The target is an NADPH-dependent FMN reductase-like domain-containing protein from Actinomycetes.

Target sequence: MKIGVITGTTRPGNVGSFVGKWVAETLADRTDVTIVPVAVADFDLDLLNEPTHPGAANGNYENPKTQKWAAEIAQLDGFLFITPEYNAAPPAAFKNAFDLLFAEWTEKPVGFVGYSYHGAENAIKHWRDIVAIVKMKAVDSQVMLNLGTETVVDGKFQAAEGQAENLNKLLDEVISQLS

Starting binder: LTKLEKEAKKLVSPADLKKVKKLIKKLKKLQKKSKKKGREIGNVEDPNYQKASKYIRKLFKILDKYEKQGKPAKSAKIKALMARLFGQFGFDEF

In silico complex, binder last:
């Protein structure tokens, strides 16, 4: 079983890649699932430009970049979305990456790791509504990293005490929903 | 920044406003150094990031108490103030 750990930001020098590394390192000792890091930035995605709505495409996309993205998501059994909050909402690049697909998300469990000066609370609230449309199974807990007290120090994200335990509990919930 | 300091004056105590202005001054000095190299101090890879991040966290500590203690309208104004103020320095995850 493969769990995709998705980072959705594209801005150079952003905290998101360091949060992603912290998640992968914290979960490195897990043997019950394979952790697959996925950075949206690596796919150089276009804004949604398919002639067929993703909900009707059934995995058949015309854009080669979308085809590569679809193949990456299709192989994954569950997800951790590592999300900032931009203007009280999900970041545009991550939302676009999500919007490009439909069937590849459906019936798969998802957990949220939020990071912002408020733990991305509002972005996660919107994400829960967003993923419900494609019938993803969002787990009840979430990890909320507060950039007011947790930050990158010497090239590593330093999470607050207890956050590693919270992250492992989040992953346990995602695993419990695997089909 | 002067407009944002005027907004802070309406929202925080005079003692806390003095602290906020001092931290903004320190951030402006660091940003001037990084801008000479074409970078923002909110970029994690910028040499001034660690010091700037420390000043941002001090600003957060001051302003967050007003957000948590305020009525909904004031809390919204404090959050908007933090987003715009921190965003001036590249700290924009709000």
């Amino acid at each position: 079983m493969k769990i995709g750990v998705i980072t959705g930001t594209t801005r150079p020098g952003n905290v998101g890649s360091f949060v992603g590394k912290w998640v992968a390192e914290t979960l490195a000792d897990r043997t019950d699932v394979t952790i697959v890091p996925v950075a949206v930035a690596d796919f150089d995605l276009d804004l949604l430009n398919e002639p067929t709505h993703p909900g009707a495409a059934n995995g058949n996309y015309e854009n080669p970049k979308t085809q590569k993205w679809a193949a990456e998501i299709a192989q994954l059994d569950g997800f951790l979305f590592i999300t900032p909050e931009y203007n009280a909402a999900p970041p545009a690049a991550f939302k676009n990456a999500f919007d490009l697909l439909f069937a590849e998300w459906t019936e798969k469990p998802v957990g949220f790791v939020g990071y912002s000066y408020h733990g991305a609370e509002n972005a996660i609230k919107h994400w829960r509504d967003i993923v419900a449309i494609v019938k993803m199974k969002a787990v009840d807990s979430q990890v909320m990293l507060n950039l007011g007290t947790e930050t990158v120090v010497d090239g590593k994200f330093q999470a607050a005490e207890g956050q590693a335990e919270n992250l492992n509990k989040l992953l346990d919930e995602v695993i419990s929903q695997l089909s | 920044l002067t407009k944002l300091e005027k907004e802070a004056k309406k929202l925080v105590s005079p003692a806390d406003l003095k602290k906020v202005k001092k931290l903004i001054k320190k951030l402006k000095k660091l940003q001037k150094k990084s801008k000479k190299k074409g970078r923002e101090i909110g970029n994690v890879e910028d040499p001034n990031y660690q010091k700037a991040s420390k000043y941002i966290r001090k600003l957060f500590k001051i302003l967050d108490k007003y957000e948590k203690q305020g009525k909904p309208a004031k809390s919204a104004k404090i959050k908007a103030l933090m987003a715009r103020l921190f965003g001036q320095f590249g700290f924009d995850e709000f």

Every structure and effect on binding described here comes from computation, not experiment.

## Trial 1: Q50E and R57Q

Q: Does the Q50E/R57Q variant gain or lose affinity compared with the starting design?

A: It gains predicted affinity and becomes the incumbent, the best design so far. Both positions lie in binder helix 3. Glu50 trades glutamine's hydrogen bond to the target's Val152 backbone for bonds to the Asp154 and Gly155 backbone, and rests against Val152 and Val153. Gln57 keeps arginine's contact with target Gly148 and Thr151 and adds a hydrogen bond to the Leu147 backbone. These gains may outweigh repulsion between Glu50 and Asp154.

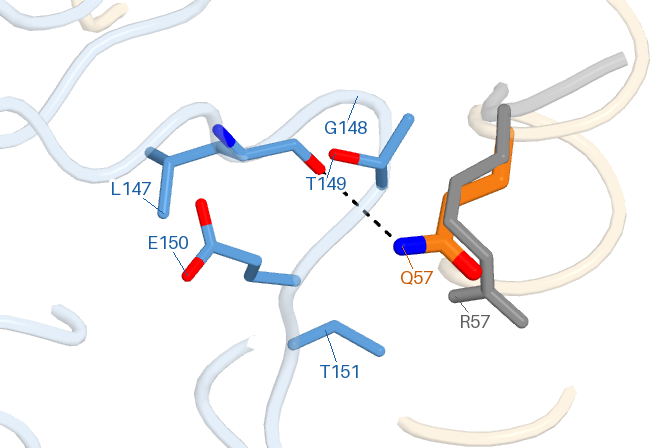
R57Q beside target Leu147, Gly148 and Thr151, with the old side chain gray, the new one orange and target residues blue. Dashes in these pictures mark polar contacts in a single prediction; the text counts only contacts that most of the models share.

## Trial 2: V44P and K79R

Q: Evaluate V44P with K79R: better binder, worse binder, or equivalent?

A: Equivalent, by prediction, so the incumbent stays. In a binder loop, Pro44 touches target Val15, Phe18 and Val152 but loses valine's backbone hydrogen bond to Gly13, as expected of a residue with no amide hydrogen. In helix 4, Arg79 keeps lysine's salt bridge to target Glu85 and adds one to Glu121. Gain and loss may cancel.

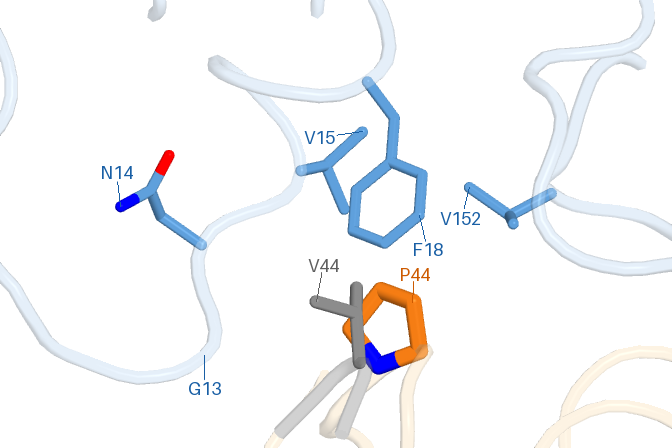
V44P near target Gly13, Val15, Phe18 and Val152.

## Trial 3: S53N, Q57L and F86L

Q: Before I order S53N, Q57L and F86L together, do they hurt binding?

A: Yes, predicted binding suffers badly. In helix 3, Asn53 swaps serine's hydrogen bond to target Thr151 for bonds to Tyr117 and the Leu147 backbone, while nonpolar Leu57 gives up glutamine's bond to Leu147. In helix 4, Leu86 still meets target Tyr117, but without an aromatic ring. Any of these could be responsible.

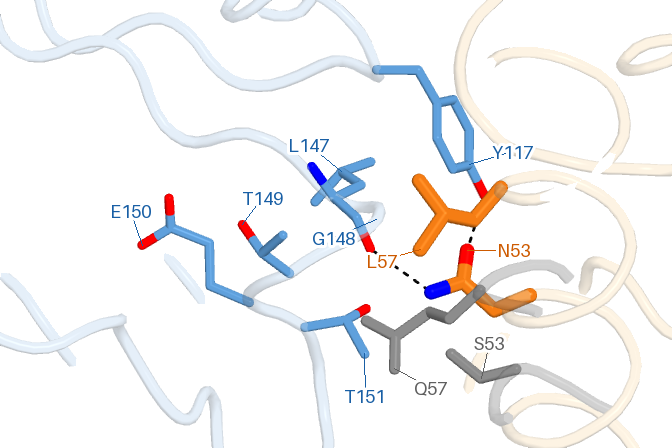
Q57L and S53N near target Tyr117, Leu147 and Thr151.

## Trial 4: E67N, E93N and F94E

Q: True or false: E67N, E93N and F94E would boost affinity.

A: False; predicted affinity goes down. Shortening helix 3's Glu67 to asparagine removes its hydrogen bond to target His118. In the binder's tail, Asn93 only grazes the target, where glutamate lay against Tyr115, Ser116 and Leu147. Glu94 touches Tyr86 but loses phenylalanine's contact with Tyr117 and His118, along with its backbone hydrogen bonds. A looser tail probably contributes.

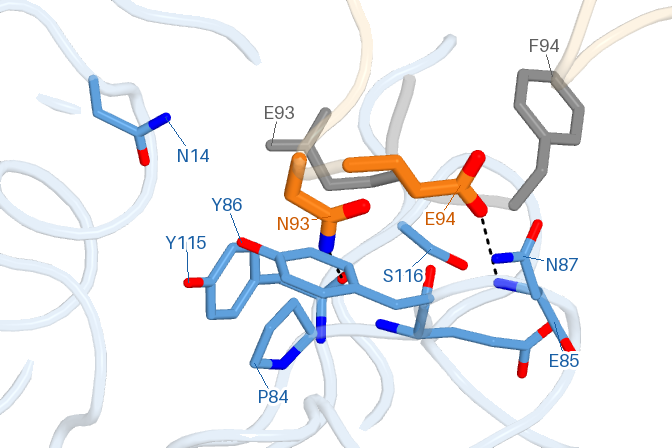
E93N and F94E near target Glu85, Tyr86, Asn87 and Ser116.

## Trial 5: S53D and F86Y

Q: If the S53D/F86Y variant were built, would it beat the incumbent?

A: Probably not; it is predicted to fall far short. Binder Ser53 was hydrogen-bonded to target Thr151, and binder Phe86 lay against Tyr117. The variant cannot be placed reliably on the target, so its contacts offer no explanation.

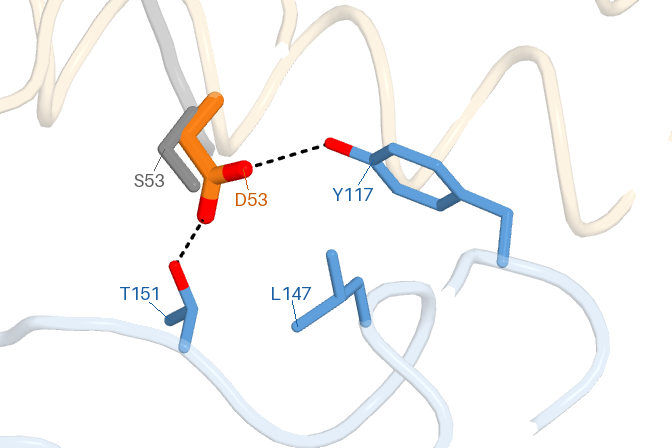
S53D with target Tyr117, Leu147 and Thr151.

## Trial 6: V44P, E93K and F94Q

Q: Does the V44P/E93K/F94Q variant retain less affinity than the incumbent?

A: No, it is predicted to hold more, and it takes over. The binder's tail rearranges. Lys93 leaves the target's Tyr115–Tyr117 stretch, lies against Tyr86 and hydrogen-bonds to Asn87, with backbone-mediated bonds to Arg11 and Tyr86. Gln94 moves from Tyr117 and His118 to Val15 and Leu147, pairing its backbone with that of Val15. Pro44 settles against target Gly13, Phe18 and Val152. The new tail position plausibly helps, though no mutation is tested alone.

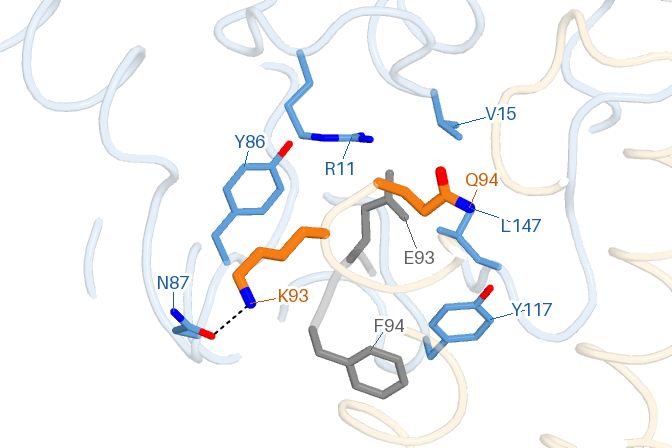
F94Q and E93K near target Arg11, Val15, Tyr86, Asn87 and Leu147, with the old binder laid onto the new pose.

## Trial 7: K79R and Q94M

Q: Does the K79R/Q94M variant gain or lose affinity?

A: It gains predicted affinity and is the new incumbent. By now, binder Lys79 touches only target His118. Arginine keeps that contact, and its broad, positively charged tip bridges to Glu85 and Glu121. Binder Met94 preserves glutamine's contacts while offering a more hydrophobic side chain to target Val15 and Leu147. Either change could help.

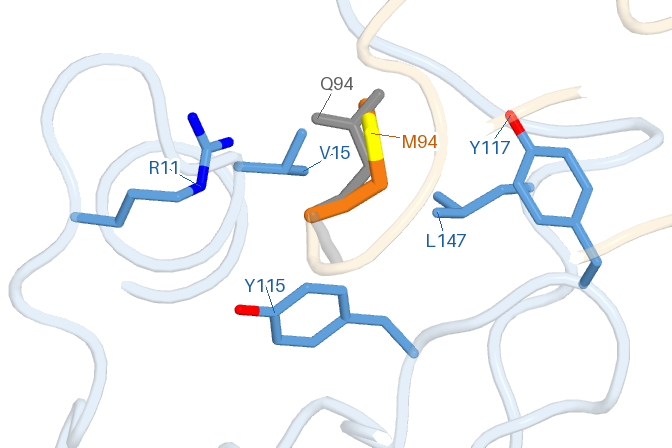
Q94M near target Val15 and Leu147.

## Trial 8: F60H and K93H

Q: Evaluate F60H with K93H: better, worse, or equivalent?

A: A much worse binder, as modelled. In helix 3, His60 keeps phenylalanine's contact with target Tyr117 and Gly148 and adds a hydrogen bond to the Tyr117 backbone. But binder His93 drifts to Tyr117, abandoning lysine's bonds to Arg11, Tyr86 and Asn87, and neighboring Met94 lets go of target Val15. The displaced tail is a likely cause.

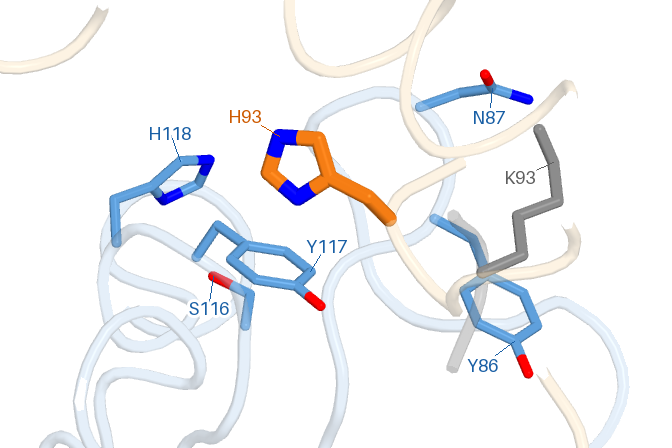
K93H near target Tyr86, Asn87 and Tyr117.

## Trial 9: E50R and Q57F

Q: Before E50R and Q57F go on the order sheet, do they hurt binding?

A: Yes, predicted binding suffers, and the incumbent stays. Binder Arg50 still touches target Val153 but loses glutamate's hydrogen bond to the Asp154 backbone. Binder Phe57 spreads across Tyr117, Gly148 and Thr149, yet cannot make glutamine's bond to the Leu147 backbone. The extra packing apparently fails to compensate.

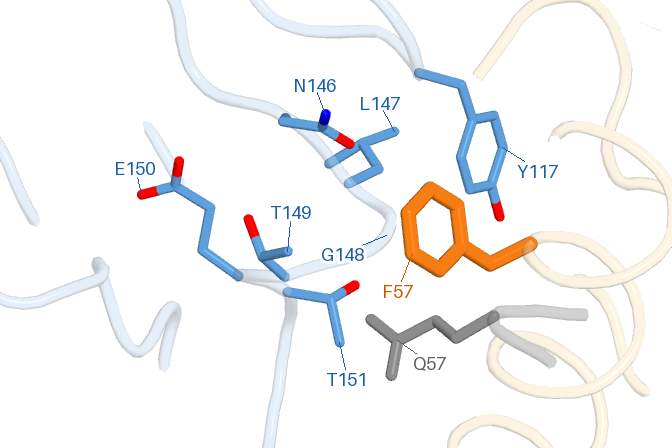
Q57F near target Tyr117, Leu147, Gly148 and Thr149.

## Trial 10: E50D and F86V

Q: True or false: E50D with F86V would boost affinity.

A: False; predicted affinity falls sharply. Binder Asp50 reproduces glutamate's contacts with target Val153 and Asp154, and binder Val86 still touches Tyr117. Elsewhere, binder Glu67 loses target His118, and binder Phe60 loses Gly148. The small, branched valine may support this region less well than phenylalanine, though the mutated residues' own contacts don't explain the drop.

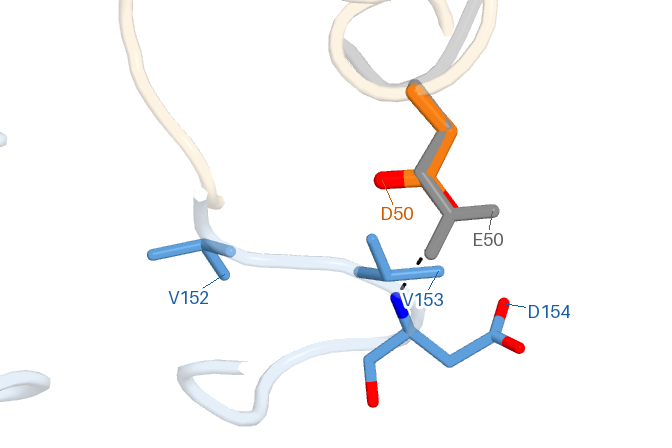
E50D near target Val152, Val153 and Asp154.

## Trial 11: E67P, F91L and K93R

Q: Would a variant with E67P, F91L and K93R beat the incumbent?

A: Probably not; predictions put it far behind. Binder Pro67 loses glutamate's hold on target His118 and may distort helix 3. In the tail, Leu91 gains a backbone hydrogen bond to target Tyr117, which phenylalanine only brushed. Arg93 still touches Tyr86 but drops lysine's hydrogen bonds, so positive charge alone seems insufficient there. Binder Arg79 also loses its salt bridges.

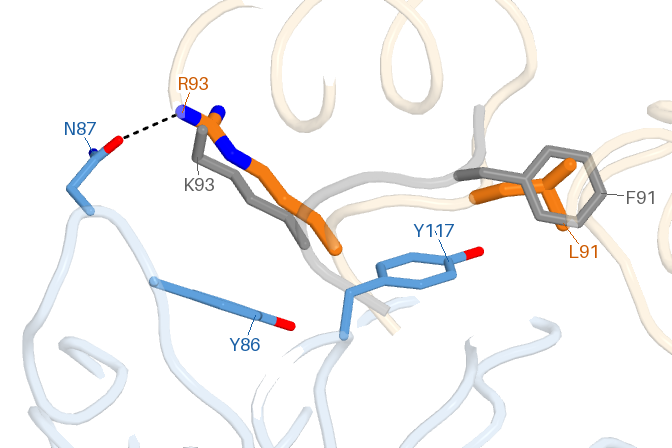
K93R and F91L near target Tyr86, Asn87 and Tyr117.

## Trial 12: S53Y and F60K

Q: Does the S53Y/F60K variant retain less affinity than the incumbent?

A: Yes, it is predicted to retain less. Binder Ser53 now hardly reaches target Thr151, whereas Tyr53 touches it and hydrogen-bonds to the backbone from Leu147 to Thr149. Binder Lys60 keeps phenylalanine's neighbors and bonds to the target's Tyr117 backbone. However, binder Gln57 loses its bond to Leu147, and Arg79 its bridge to Glu85. These losses, or the missing ring at position 60, may outweigh the new bonds.

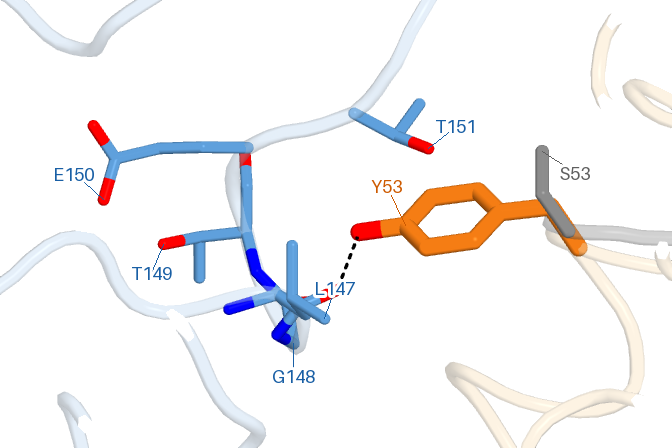
S53Y near target Leu147, Gly148, Thr149 and Thr151.

## Trial 13: P44A and Y49W

Q: Does the P44A/Y49W variant gain or lose affinity?

A: It loses predicted affinity. Binder Ala44 restores the backbone hydrogen bond to target Gly13, but of proline's packing partners it keeps only Phe18. In helix 3, Trp49 trades tyrosine's hydrogen bond to target Thr151 for one to the Val152 backbone, and also reaches Val15. Alanine may be too small for this hydrophobic patch, or tyrosine's hydroxyl may matter.

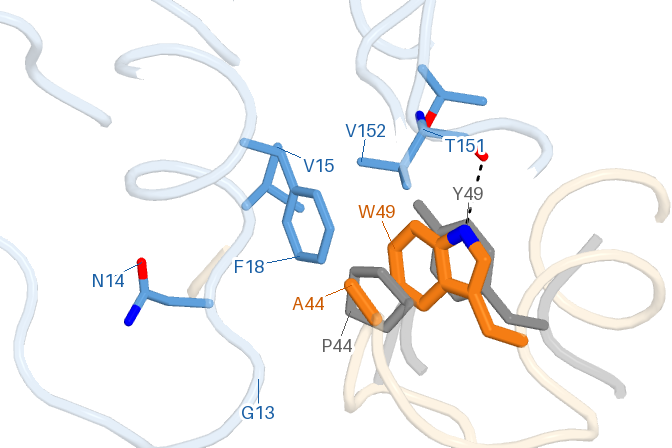
P44A and Y49W near target Gly13, Val15, Phe18, Thr151 and Val152.

## Trial 14: E50L and E67R

Q: Evaluate E50L with E67R: better, worse, or equivalent?

A: Equivalent in predicted binding, so neither mutation is kept. Binder Leu50 stays against target Val153, shedding both the hydrogen bond to Asp154 and the nearby like charge, which may balance out. Binder Arg67 touches and hydrogen-bonds to target His118 as glutamate did, suggesting that reach and polarity matter more than charge there.

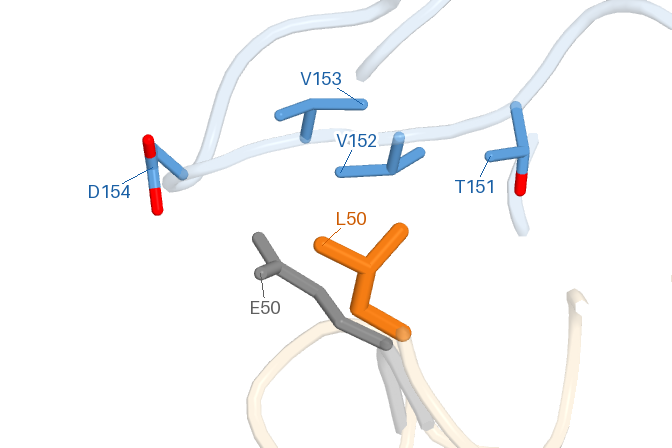
E50L near target Val153 and Asp154.

## Trial 15: E50R and K93H

Q: Before I order E50R with K93H, does the pair hurt binding?

A: Yes, predicted binding suffers greatly. Binder Arg50 now forms a salt bridge with target Asp154, but leaves Val153. Binder His93 touches Tyr86 without lysine's hydrogen bonds, and Met94 again comes away from target Val15. The echo of trial 8 points to K93H, although E50R has also appeared in a losing variant.

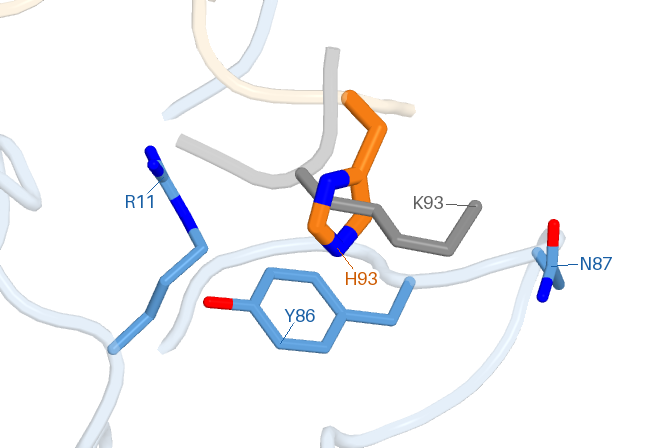
K93H near target Arg11, Tyr86 and Asn87.

## What the target wants

The best design comes from trial 7. It carries V44P, Q50E, R57Q, K79R, E93K and F94M, and is predicted to bind far better than the start, with a confidently modelled interface.

Final binder: LTKLEKEAKKLVSPADLKKVKKLIKKLKKLQKKSKKKGREIGNPEDPNYEKASKYIQKLFKILDKYEKQGKPAKSAKIRALMARLFGQFGFDKM

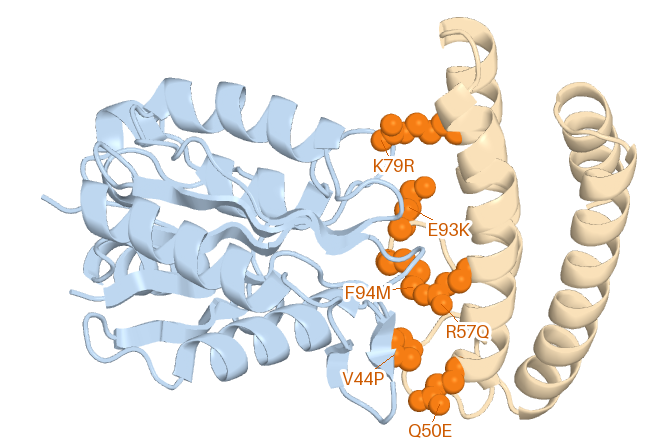
The final complex, with the target pale blue, the binder pale orange and side chains that differ from the start as orange spheres.

Mutations always came in groups, so preferences at single positions are inferences. The predictions favor hydrophobic cover for target Tyr117 from binder Ile56, Phe60 and Phe86. They also favor a tail held by Lys93 at target Arg11, Tyr86 and Asn87, and by Met94 at Val15 and Leu147.

Around these, the modelled target suits binder Arg79 opposite Glu85 and Glu121, a long polar side chain at position 67 for His118, and Gln57 bonding to the Leu147 backbone. Binder Pro44 and Tyr49 cover target Phe18, Thr151 and Val152. At position 50, glutamate or leucine appears acceptable against target Val153.

The predictions argue against replacing binder Phe60, Phe86 or Lys93, enlarging Ser53, making position 57 nonpolar, or putting proline or asparagine at 67. They give little reward for new hydrogen bonds or salt bridges when the tail slips from target Val15.